# Mutations in an antibody Fv against a Serratia ArsR family regulator

The binder covered a mostly helical surface of an ArsR family transcriptional regulator from Serratia, along with neighbouring strands and the N-terminus. The structures and binding effects described here, however plausible, were computed rather than measured.

Target sequence: MNENEIFKALADPTRRAIFEKLAIGSMNASALREGMQISQSAMSQHLAVLRHAGLVCEERQGRFVNYEVDPQGLALLARWLDKYRAFWPAQIDKLNILLKDMDQ

Starting Fv: VH: QVQLQQSGPRLVRPSQTLSLTCAISGDSVSSIDAFWSWIRQSPSRGLEWLGRTYYLGQWKNDYAVSVKSRITVNPDTSRNQFTLQLNSVTPEDTALYYCARTGQDWDYGRIIPFAYWGQGTLVTVSS VL: QSALTQPASVSGSPGQSITISCTGTSSDVGYEDSVNWYQQHPDKAPKVLLYEVSFRPSGVSSRFSGSKSGNTASLTISGLQAEDQADYHCSSRTSRRTWVFGGGTKLTVL

Here is the predicted structure of the unmutated complex.
């Protein structure tokens, strides 16, 4: 995965919504679909894109598969923002703190 | 340049806690793009990733299933280092222990998982 | 027992090409493109040769290349040289934010 794949993954508003749900806590694909009006196959495709970008990963609990945020993709995004910190010193510092807090 | 310098005892008795330190220079343990790992090497099992610590709004850990019940990896921001504690050791924990950090591949915009390595510490567990 | 299977040893003559395999499961090697390769000379820490299957960090010779098919990754060393004599390790991320390694392969240059 690289920063281009991360930006492509997050360009879709549905994938951003999925990621934001997972930032609150891990959940399975059925729970993620609640309130989104998308098919099971569409959800599976979105999760695959997010996983390939390194933004989500799987956690197995017995026979169930839950999804959760993957820190590897977030570290790339934070690093990309930090690369340009010299141009926006005060606001970049606020964004870097916010991005590091998103997994809560 | 990032450099990792290890320290700690080389002999530990069975049932005790193995404790190692990895001091960092040329970087901060709180760096936004850093993942700090412990990896060990033995003739019988080869290289074995044990766990890591990293900062994403708060300090987080991931641990290998095989040691999850016995391991703790902690940052020490005041001394710019991170530590390994492995409880209840047995002779099977005898190994060469390494600390490691992720690296940056600016050419591809990617993260290299274990780019910087400490010098290694051989720890023997015996009575 | 290592999580990933590598041959214990391989050998080749200077100038030849050799390939080292690394076989895992759909939960590691087959999960995503996260296989890495490390070179380790005696009494030294491992050095990364390839990461994410085929990417070379700056300073690594283009003689090292990598590929993956299904649950098996391969490191190819072309134009074999005496200094390539070392141990070679593969690793992979797992689906659970952990890492696993192969048992290592000793390369002998004849």
């Amino acid at each position: 995965m690289n920063e281009n794949e991360i930006f492509k993954a997050l360009a879709d508003p549905t994938r951003r919504a999925i990621f934001e749900k997972l930032a609150i806590g891990s959940m399975n694909a059925s729970a993620l679909r609640e309130g989104m009006q998308i098919s099971q196959s569409a959800m599976s495709q979105h999760l695959a894109v997010l996983r390939h970008a390194g933004l989500v990963c799987e956690e197995r609990q017995g026979r169930f598969v839950n999804y959760e945020v993957d820190p590897q993709g977030l570290a790339l995004l934070a690093r990309w923002l930090d690369k340009y910190r010299a141009f926006w010193p005060a606001q970049i510092d606020k964004l870097n703190i916010l991005l590091k807090d998103m997994d809560q | 340049q990032v450099q990792l310098q290890q320290s700690g005892p080389r002999l530990v008795r069975p049932s005790q806690t193995l404790s190692l330190t990895c001091a960092i220079s040329g970087d901060s343990v709180s760096s936004i793009d850093a993942f700090w790992s412990w990896i060990r090497q033995s003739p019988s099992r080869g290289l074995e990733w044990l766990g890591r610590t990293y900062y994403l709004g708060q300090w987080k850990n991931d641990y290998a299933v095989s040691v999850k019940s016995r391991i703790t990896v902690n940052p020490d921001t005041s001394r710019n280092q991170f530590t390994l504690q492995l409880n209840s050791v047995t002779p099977e924990d005898t190994a060469l222990y390494y600390c490691a950090r992720t690296g940056q591949d600016w050419d591809y915009g990617r993260i290299i998982p274990f780019a910087y390595w400490g010098q290694g510490t051989l720890v023997t567990v015996s009575s | 027992q290592s999580a990933l299977t590598q041959p214990a040893s391989v050998s080749g003559s200077p100038g030849q090409s050799i390939t080292i395999s690394c076989t895992g499961t759909s939960s590691d090697v087959g999960y995503e493109d996260s296989v890495n390769w490390y070179q380790q000379h005696p009494d030294k820490a491992p050095k990364v040769l390839l990461y994410e299957v085929s990417f070379r960090p700056s300073g690594v010779s283009s003689r090292f290349s990598g590929s993956k098919s299904g649950n098996t990754a391969s490191l190819t060393i072309s134009g074999l040289q005496a200094e390539d004599q070392a141990d070679y390790h593969c690793s992979s991320r797992t689906s659970r934010r952990t890492w696993v390694f192969g048992g290592g392969t000793k390369l002998t240059v004849l």

Binder residues are marked HC (heavy chain) or LC (light chain), and unmarked residues belong to the target. Numbering is sequential along each chain and follows no antibody scheme.

At the start, the HC lay against the helix around Pro71, Ala75 and Arg79, while the LC reached Arg51, His52 and the strands carrying Glu58 and Glu68. Both chains touched Met1.

## HC Y108E

The first step replaced HC Tyr108, a CDR-H3 residue that only grazed Asn2, with glutamate. Scoring suggested better binding, and the mutation was carried forward.

The glutamate also only grazed Asn2, while HC Leu56 gained contact with Leu74 elsewhere. The local contacts did not explain the improvement.

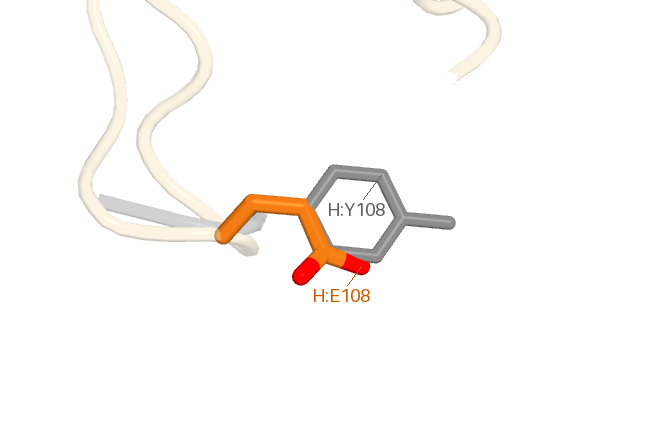
HC Y108E, with the old side chain gray and the new one orange; target residues, blue in these close-ups, were too distant to draw. Here and below, any dashes link polar atoms that lie close in one sampled model; the description keeps to bonds found in a majority of the models.

## HC F35V + HC E108V

Valines replaced both HC Phe35, which rested against Pro71, Gln72 and Ala75 from CDR-H1, and the peripheral HC Glu108. The pair was predicted to strongly disfavor binding relative to the best design so far, and was dropped.

The complex could not be modelled with confidence. A short valine probably could not fill the space the ring had occupied, though losing the glutamate may also have contributed.

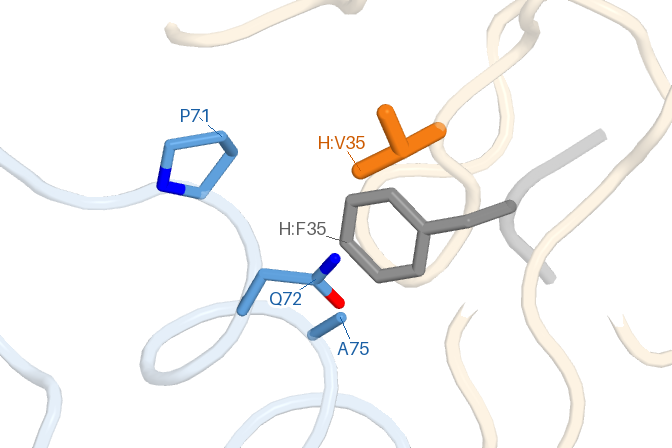
HC F35V beside target Pro71, Gln72 and Ala75.

## LC E32D

LC Glu32 in CDR-L1, which formed a salt bridge with Arg51 and a hydrogen bond with His52, was shortened to aspartate. Predicted binding after this mutation was reduced, so glutamate stayed.

The aspartate held no stable contact with the target. Its charge was the same, so the likely problem was reach, with one methylene fewer to span the gap.

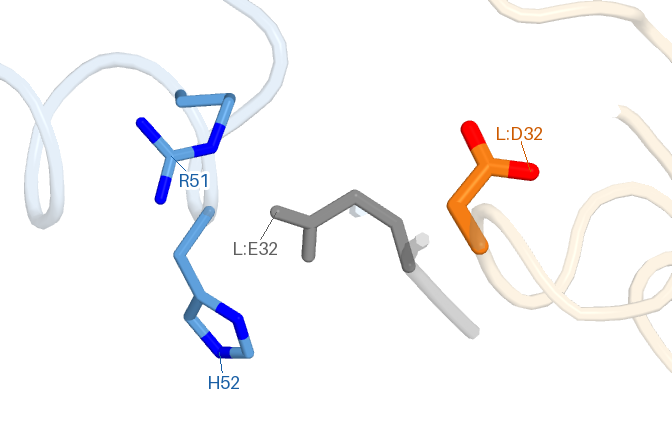
LC E32D with target Arg51 and His52.

## HC R110M + LC R96N

HC Arg110 lay against Met1 and Asn2 and made a backbone hydrogen bond to Arg79, while LC Arg96 hydrogen-bonded to the backbone of Arg60. With methionine and asparagine in their respective places, the Fv was predicted to perform worse than the best design so far and was set aside.

The methionine kept only the Asn2 contact, and the asparagine merely brushed Glu58. A looser hold on the N-terminus was one possible cause, but this step did not separate the two mutations.

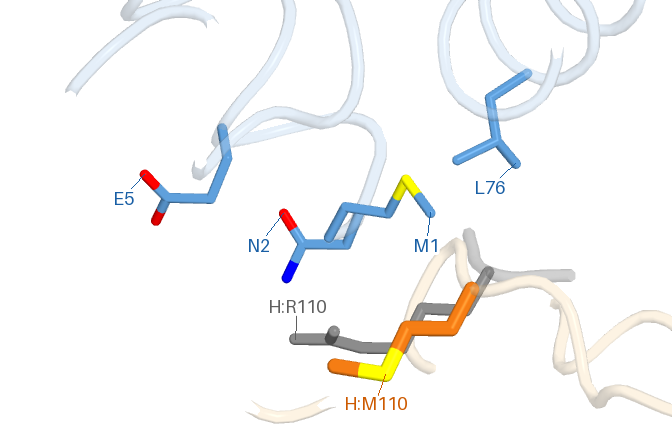
HC R110M near target Met1, Asn2, Glu5 and Leu76.

## HC Q104L

Leucine replaced HC Gln104 in CDR-H3, which both packed against and hydrogen-bonded to Arg79. Following the mutation, the modelled complex was about equally stable, and the change was not adopted.

Leucine kept the packing without the hydrogen bond, and HC Trp106 lost contact with Lys83. The hydrogen bond therefore seemed dispensable.

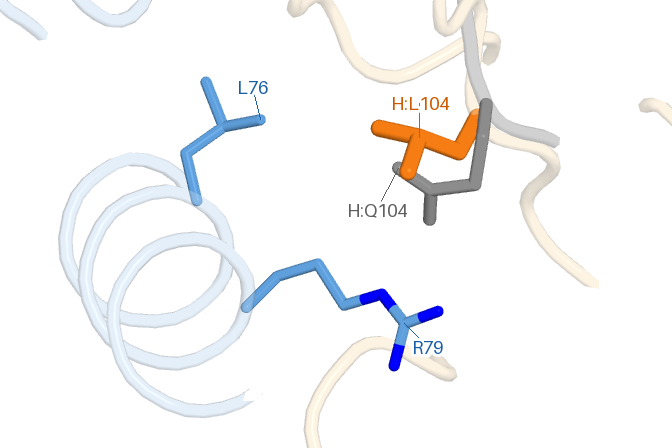
HC Q104L beside target Leu76 and Arg79.

## HC I111T

HC Ile111, a CDR-H3 residue seated on Ala75 and Leu76, became the smaller, more polar threonine. Scoring suggested essentially unchanged binding, and isoleucine was retained.

Threonine only skimmed Leu76 and Arg79, and HC Leu56 lost contact with Leu74. These hydrophobic contacts apparently added little.

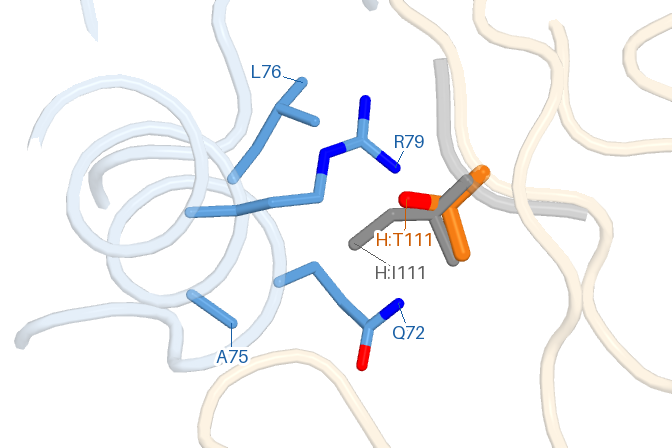
HC I111T with target Gln72, Ala75, Leu76 and Arg79.

## HC Q104V + HC W106E

This step put valine in place of HC Gln104, the hydrogen-bond partner of Arg79, and glutamate in place of HC Trp106, which leaned on Arg79 and Lys83. Together these CDR-H3 mutations were predicted to favor binding, and both were kept.

Valine packed against Arg79, and glutamate formed a salt bridge with it. Elsewhere, HC Ile111 reached Gln72, LC Arg97 lost a hydrogen bond to the Val69 backbone, and LC Arg96 settled against the like-charged Arg60. An acid plausibly suited this basic stretch of helix better than an aromatic ring, although neither mutation was tested alone.

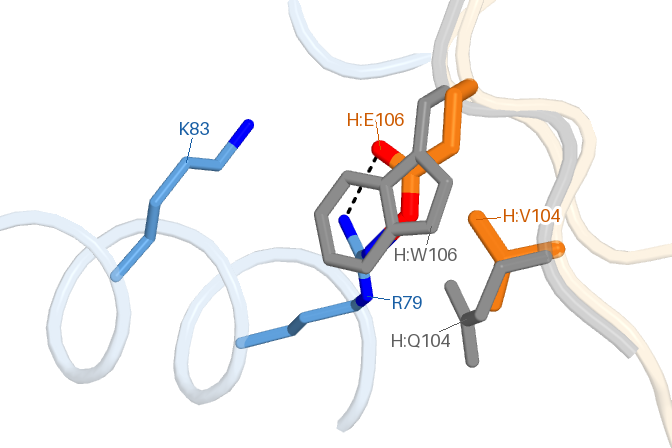
HC Q104V + HC W106E with target Arg79 and Lys83.

## LC R96G

LC Arg96 in CDR-L3, now pressed against Arg60, was cut back to glycine. Predicted binding after this mutation improved, and the variant became the best design so far.

Glycine made only glancing contact with Cys57 and Glu58, so the gain probably came from relieving repulsion between two arginines. The earlier asparagine had also removed the charge, but HC R110M may have masked any benefit, and the repulsive contact was absent from that step's parent design.

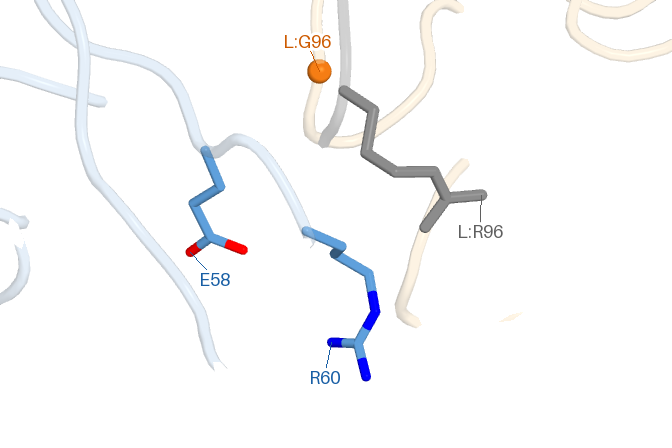
LC R96G near target Glu58 and Arg60.

## LC R97G

The neighbouring LC Arg97, which lay across Cys57 and Pro71 and formed a salt bridge with Glu68, was also changed to glycine. Against the target, this form was predicted to perform worse than the best design so far, and it was discarded.

Glycine made no lasting contact, and new packing of HC Leu56 on Leu74 and LC Arg93 on Gln72 evidently did not compensate. Unlike its neighbour, this arginine had an acidic partner, which likely made it worth keeping.

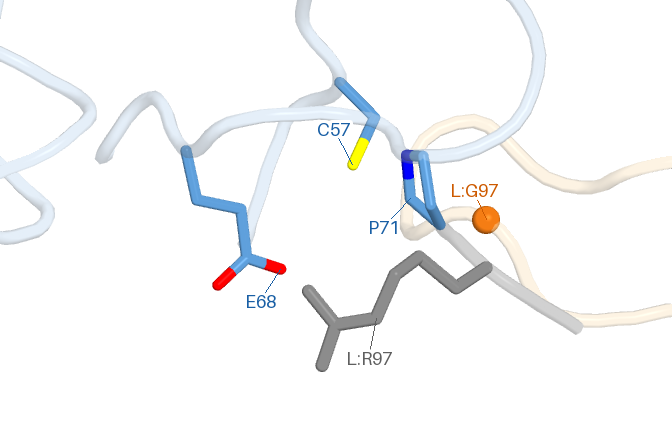
LC R97G with target Cys57, Glu68 and Pro71.

## LC W99Y

Tyrosine replaced LC Trp99, a CDR-L3 residue that scarcely reached Gln72. Following the swap, the complex was computed to be about as stable as before, and tryptophan stayed.

Tyrosine gained a hydrogen bond to Gln72. Such a bond may do little more than replace those that both groups would make with water.

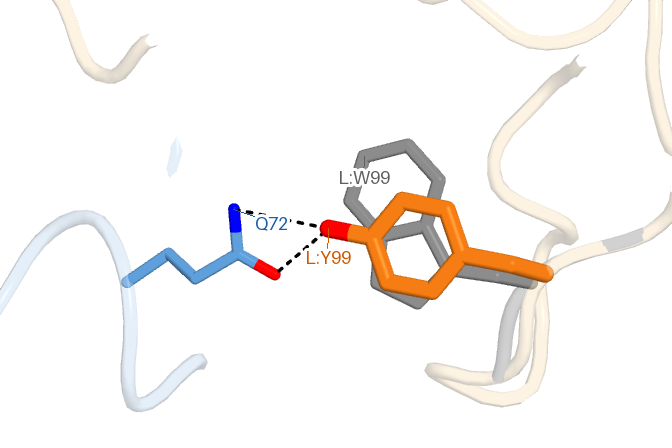
LC W99Y beside target Gln72.

## HC R52Q + LC R97N

HC Arg52, which hydrogen-bonded to Gln72 from CDR-H2, became glutamine, and LC Arg97, the partner of Cys57, Glu68 and Pro71, became asparagine. Scoring suggested poorer binding, and neither mutation was kept.

Glutamine had no persistent contact, and asparagine retained only Pro71. LC Tyr31 and the backbone of LC Ser95 both lost Glu58, although some packing was gained elsewhere. Losing the Glu68 salt bridge fitted both setbacks at LC position 97, but the share due to HC R52Q remained unknown.

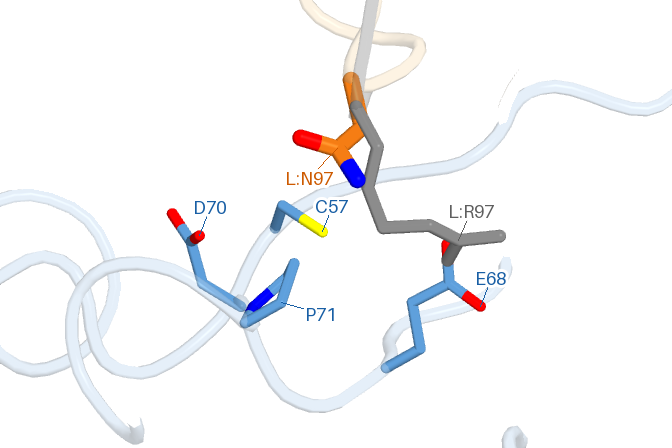
LC R97N with target Cys57, Glu68, Asp70 and Pro71.

## LC V29D

LC Val29, which had no regular contact with the target, became aspartate. This CDR-L1 mutation was predicted to disfavor binding and was dropped.

The aspartate did not engage the target either. However, LC Glu32 lost its packing and salt bridge with Arg51, and LC Tyr31 lost Glu58, while LC Gly96 gained a backbone hydrogen bond to Glu58. The valine may have supported the loop's shape in a way a charged residue could not.

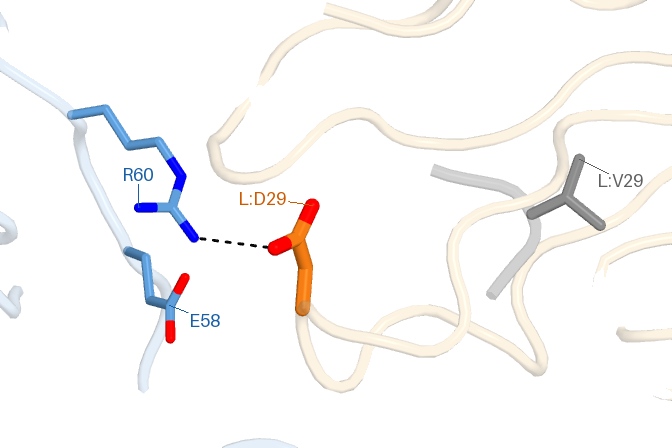
LC V29D with target Glu58 and Arg60, the old binder overlaid on the new pose.

## LC Y31G + LC R93I

Glycine replaced LC Tyr31, which rested on Arg51 and Glu58, and isoleucine replaced LC Arg93, the salt-bridge partner of Asp70. Predicted binding after the pair was greatly reduced, and the best design so far stood.

Glycine only brushed Arg51, and isoleucine only brushed Gln72. LC Glu32 lost its Arg51 packing and His52 hydrogen bond, and LC Ser95 lost its backbone bond to Glu58, though HC Arg110 gained a bond to the Met1 backbone. Much of the LC interface appeared to loosen, but the cost could not be assigned to either mutation alone.

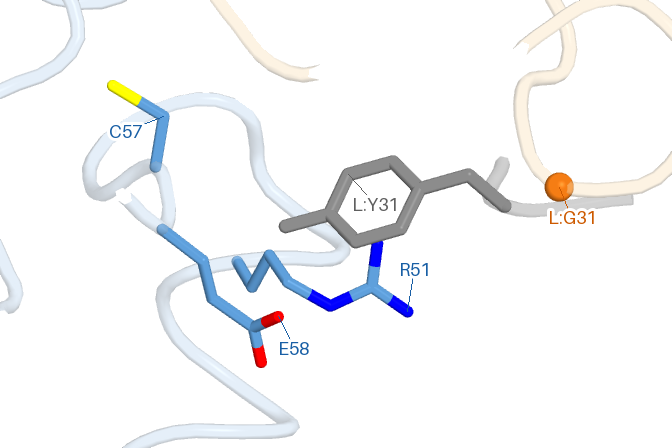
LC Y31G near target Arg51, Cys57 and Glu58.

## HC T102N + LC W99Y

HC Thr102, which held no consistent target contact, became asparagine, while LC Trp99, at the fringe of Gln72, again became tyrosine. This form was predicted to perform on a par with the best design so far and was not adopted.

Asparagine likewise found no partner, tyrosine again hydrogen-bonded to Gln72, and LC Arg93 added packing there. Extra contact with Gln72 once more seemed to bring little.

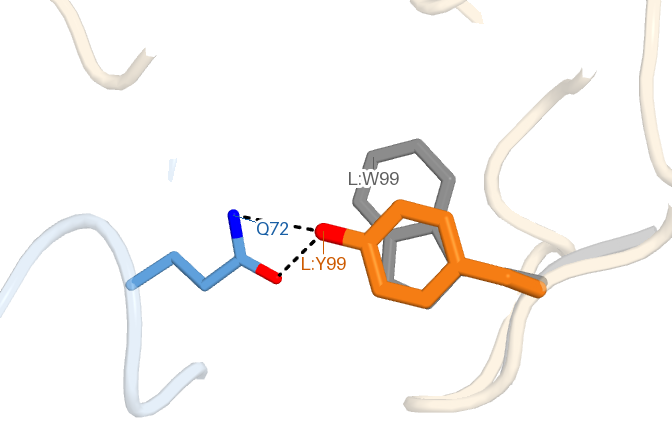
LC W99Y with target Gln72.

## The resulting design and the target's preferences

The best design overall carried HC Q104V + HC W106E + HC Y108E + LC R96G. Its predicted binding was far better than that of the starting Fv, and its interface was modelled with moderate confidence.

Final Fv: VH: QVQLQQSGPRLVRPSQTLSLTCAISGDSVSSIDAFWSWIRQSPSRGLEWLGRTYYLGQWKNDYAVSVKSRITVNPDTSRNQFTLQLNSVTPEDTALYYCARTGVDEDEGRIIPFAYWGQGTLVTVSS VL: QSALTQPASVSGSPGQSITISCTGTSSDVGYEDSVNWYQQHPDKAPKVLLYEVSFRPSGVSSRFSGSKSGNTASLTISGLQAEDQADYHCSSRTSGRTWVFGGGTKLTVL

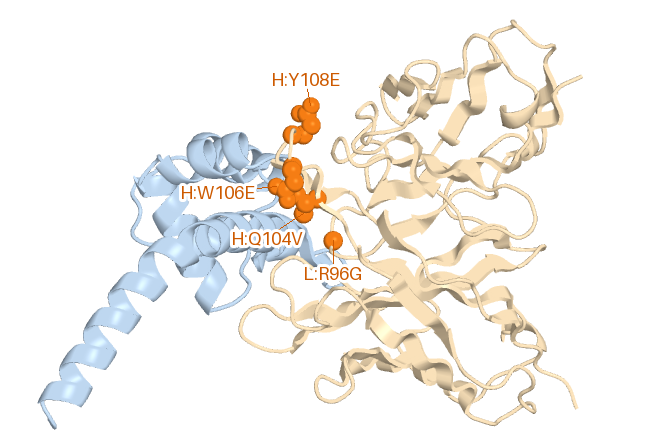
The final complex, with the target pale blue, the binder pale orange and side chains that differ from the start as orange spheres.

The predictions favored matching charge patch by patch. Arg79 paired with HC Asp33 and HC Glu106, with HC Val104 packed alongside, while Arg51 and His52 called for the full reach of LC Glu32. The acidic Glu68 and Asp70 were met by LC Arg97 and LC Arg93. Near Arg60, glycine was preferred to arginine at LC 96, and glutamate was preferred to tyrosine at HC 108 for no clear structural reason.

On the weaker evidence of paired mutations, the predictions also favored aromatic rings at HC 35, against Pro71 and Ala75, and at LC 31, against Arg51 and Glu58, along with arginines at HC 52, HC 110 and LC 93. HC 111 tolerated threonine, and LC 99 tolerated tyrosine. The predictions argued against shortening or removing salt-bridge partners, placing positive charge beside Arg60, and putting an acid in place of the hydrophobic LC Val29.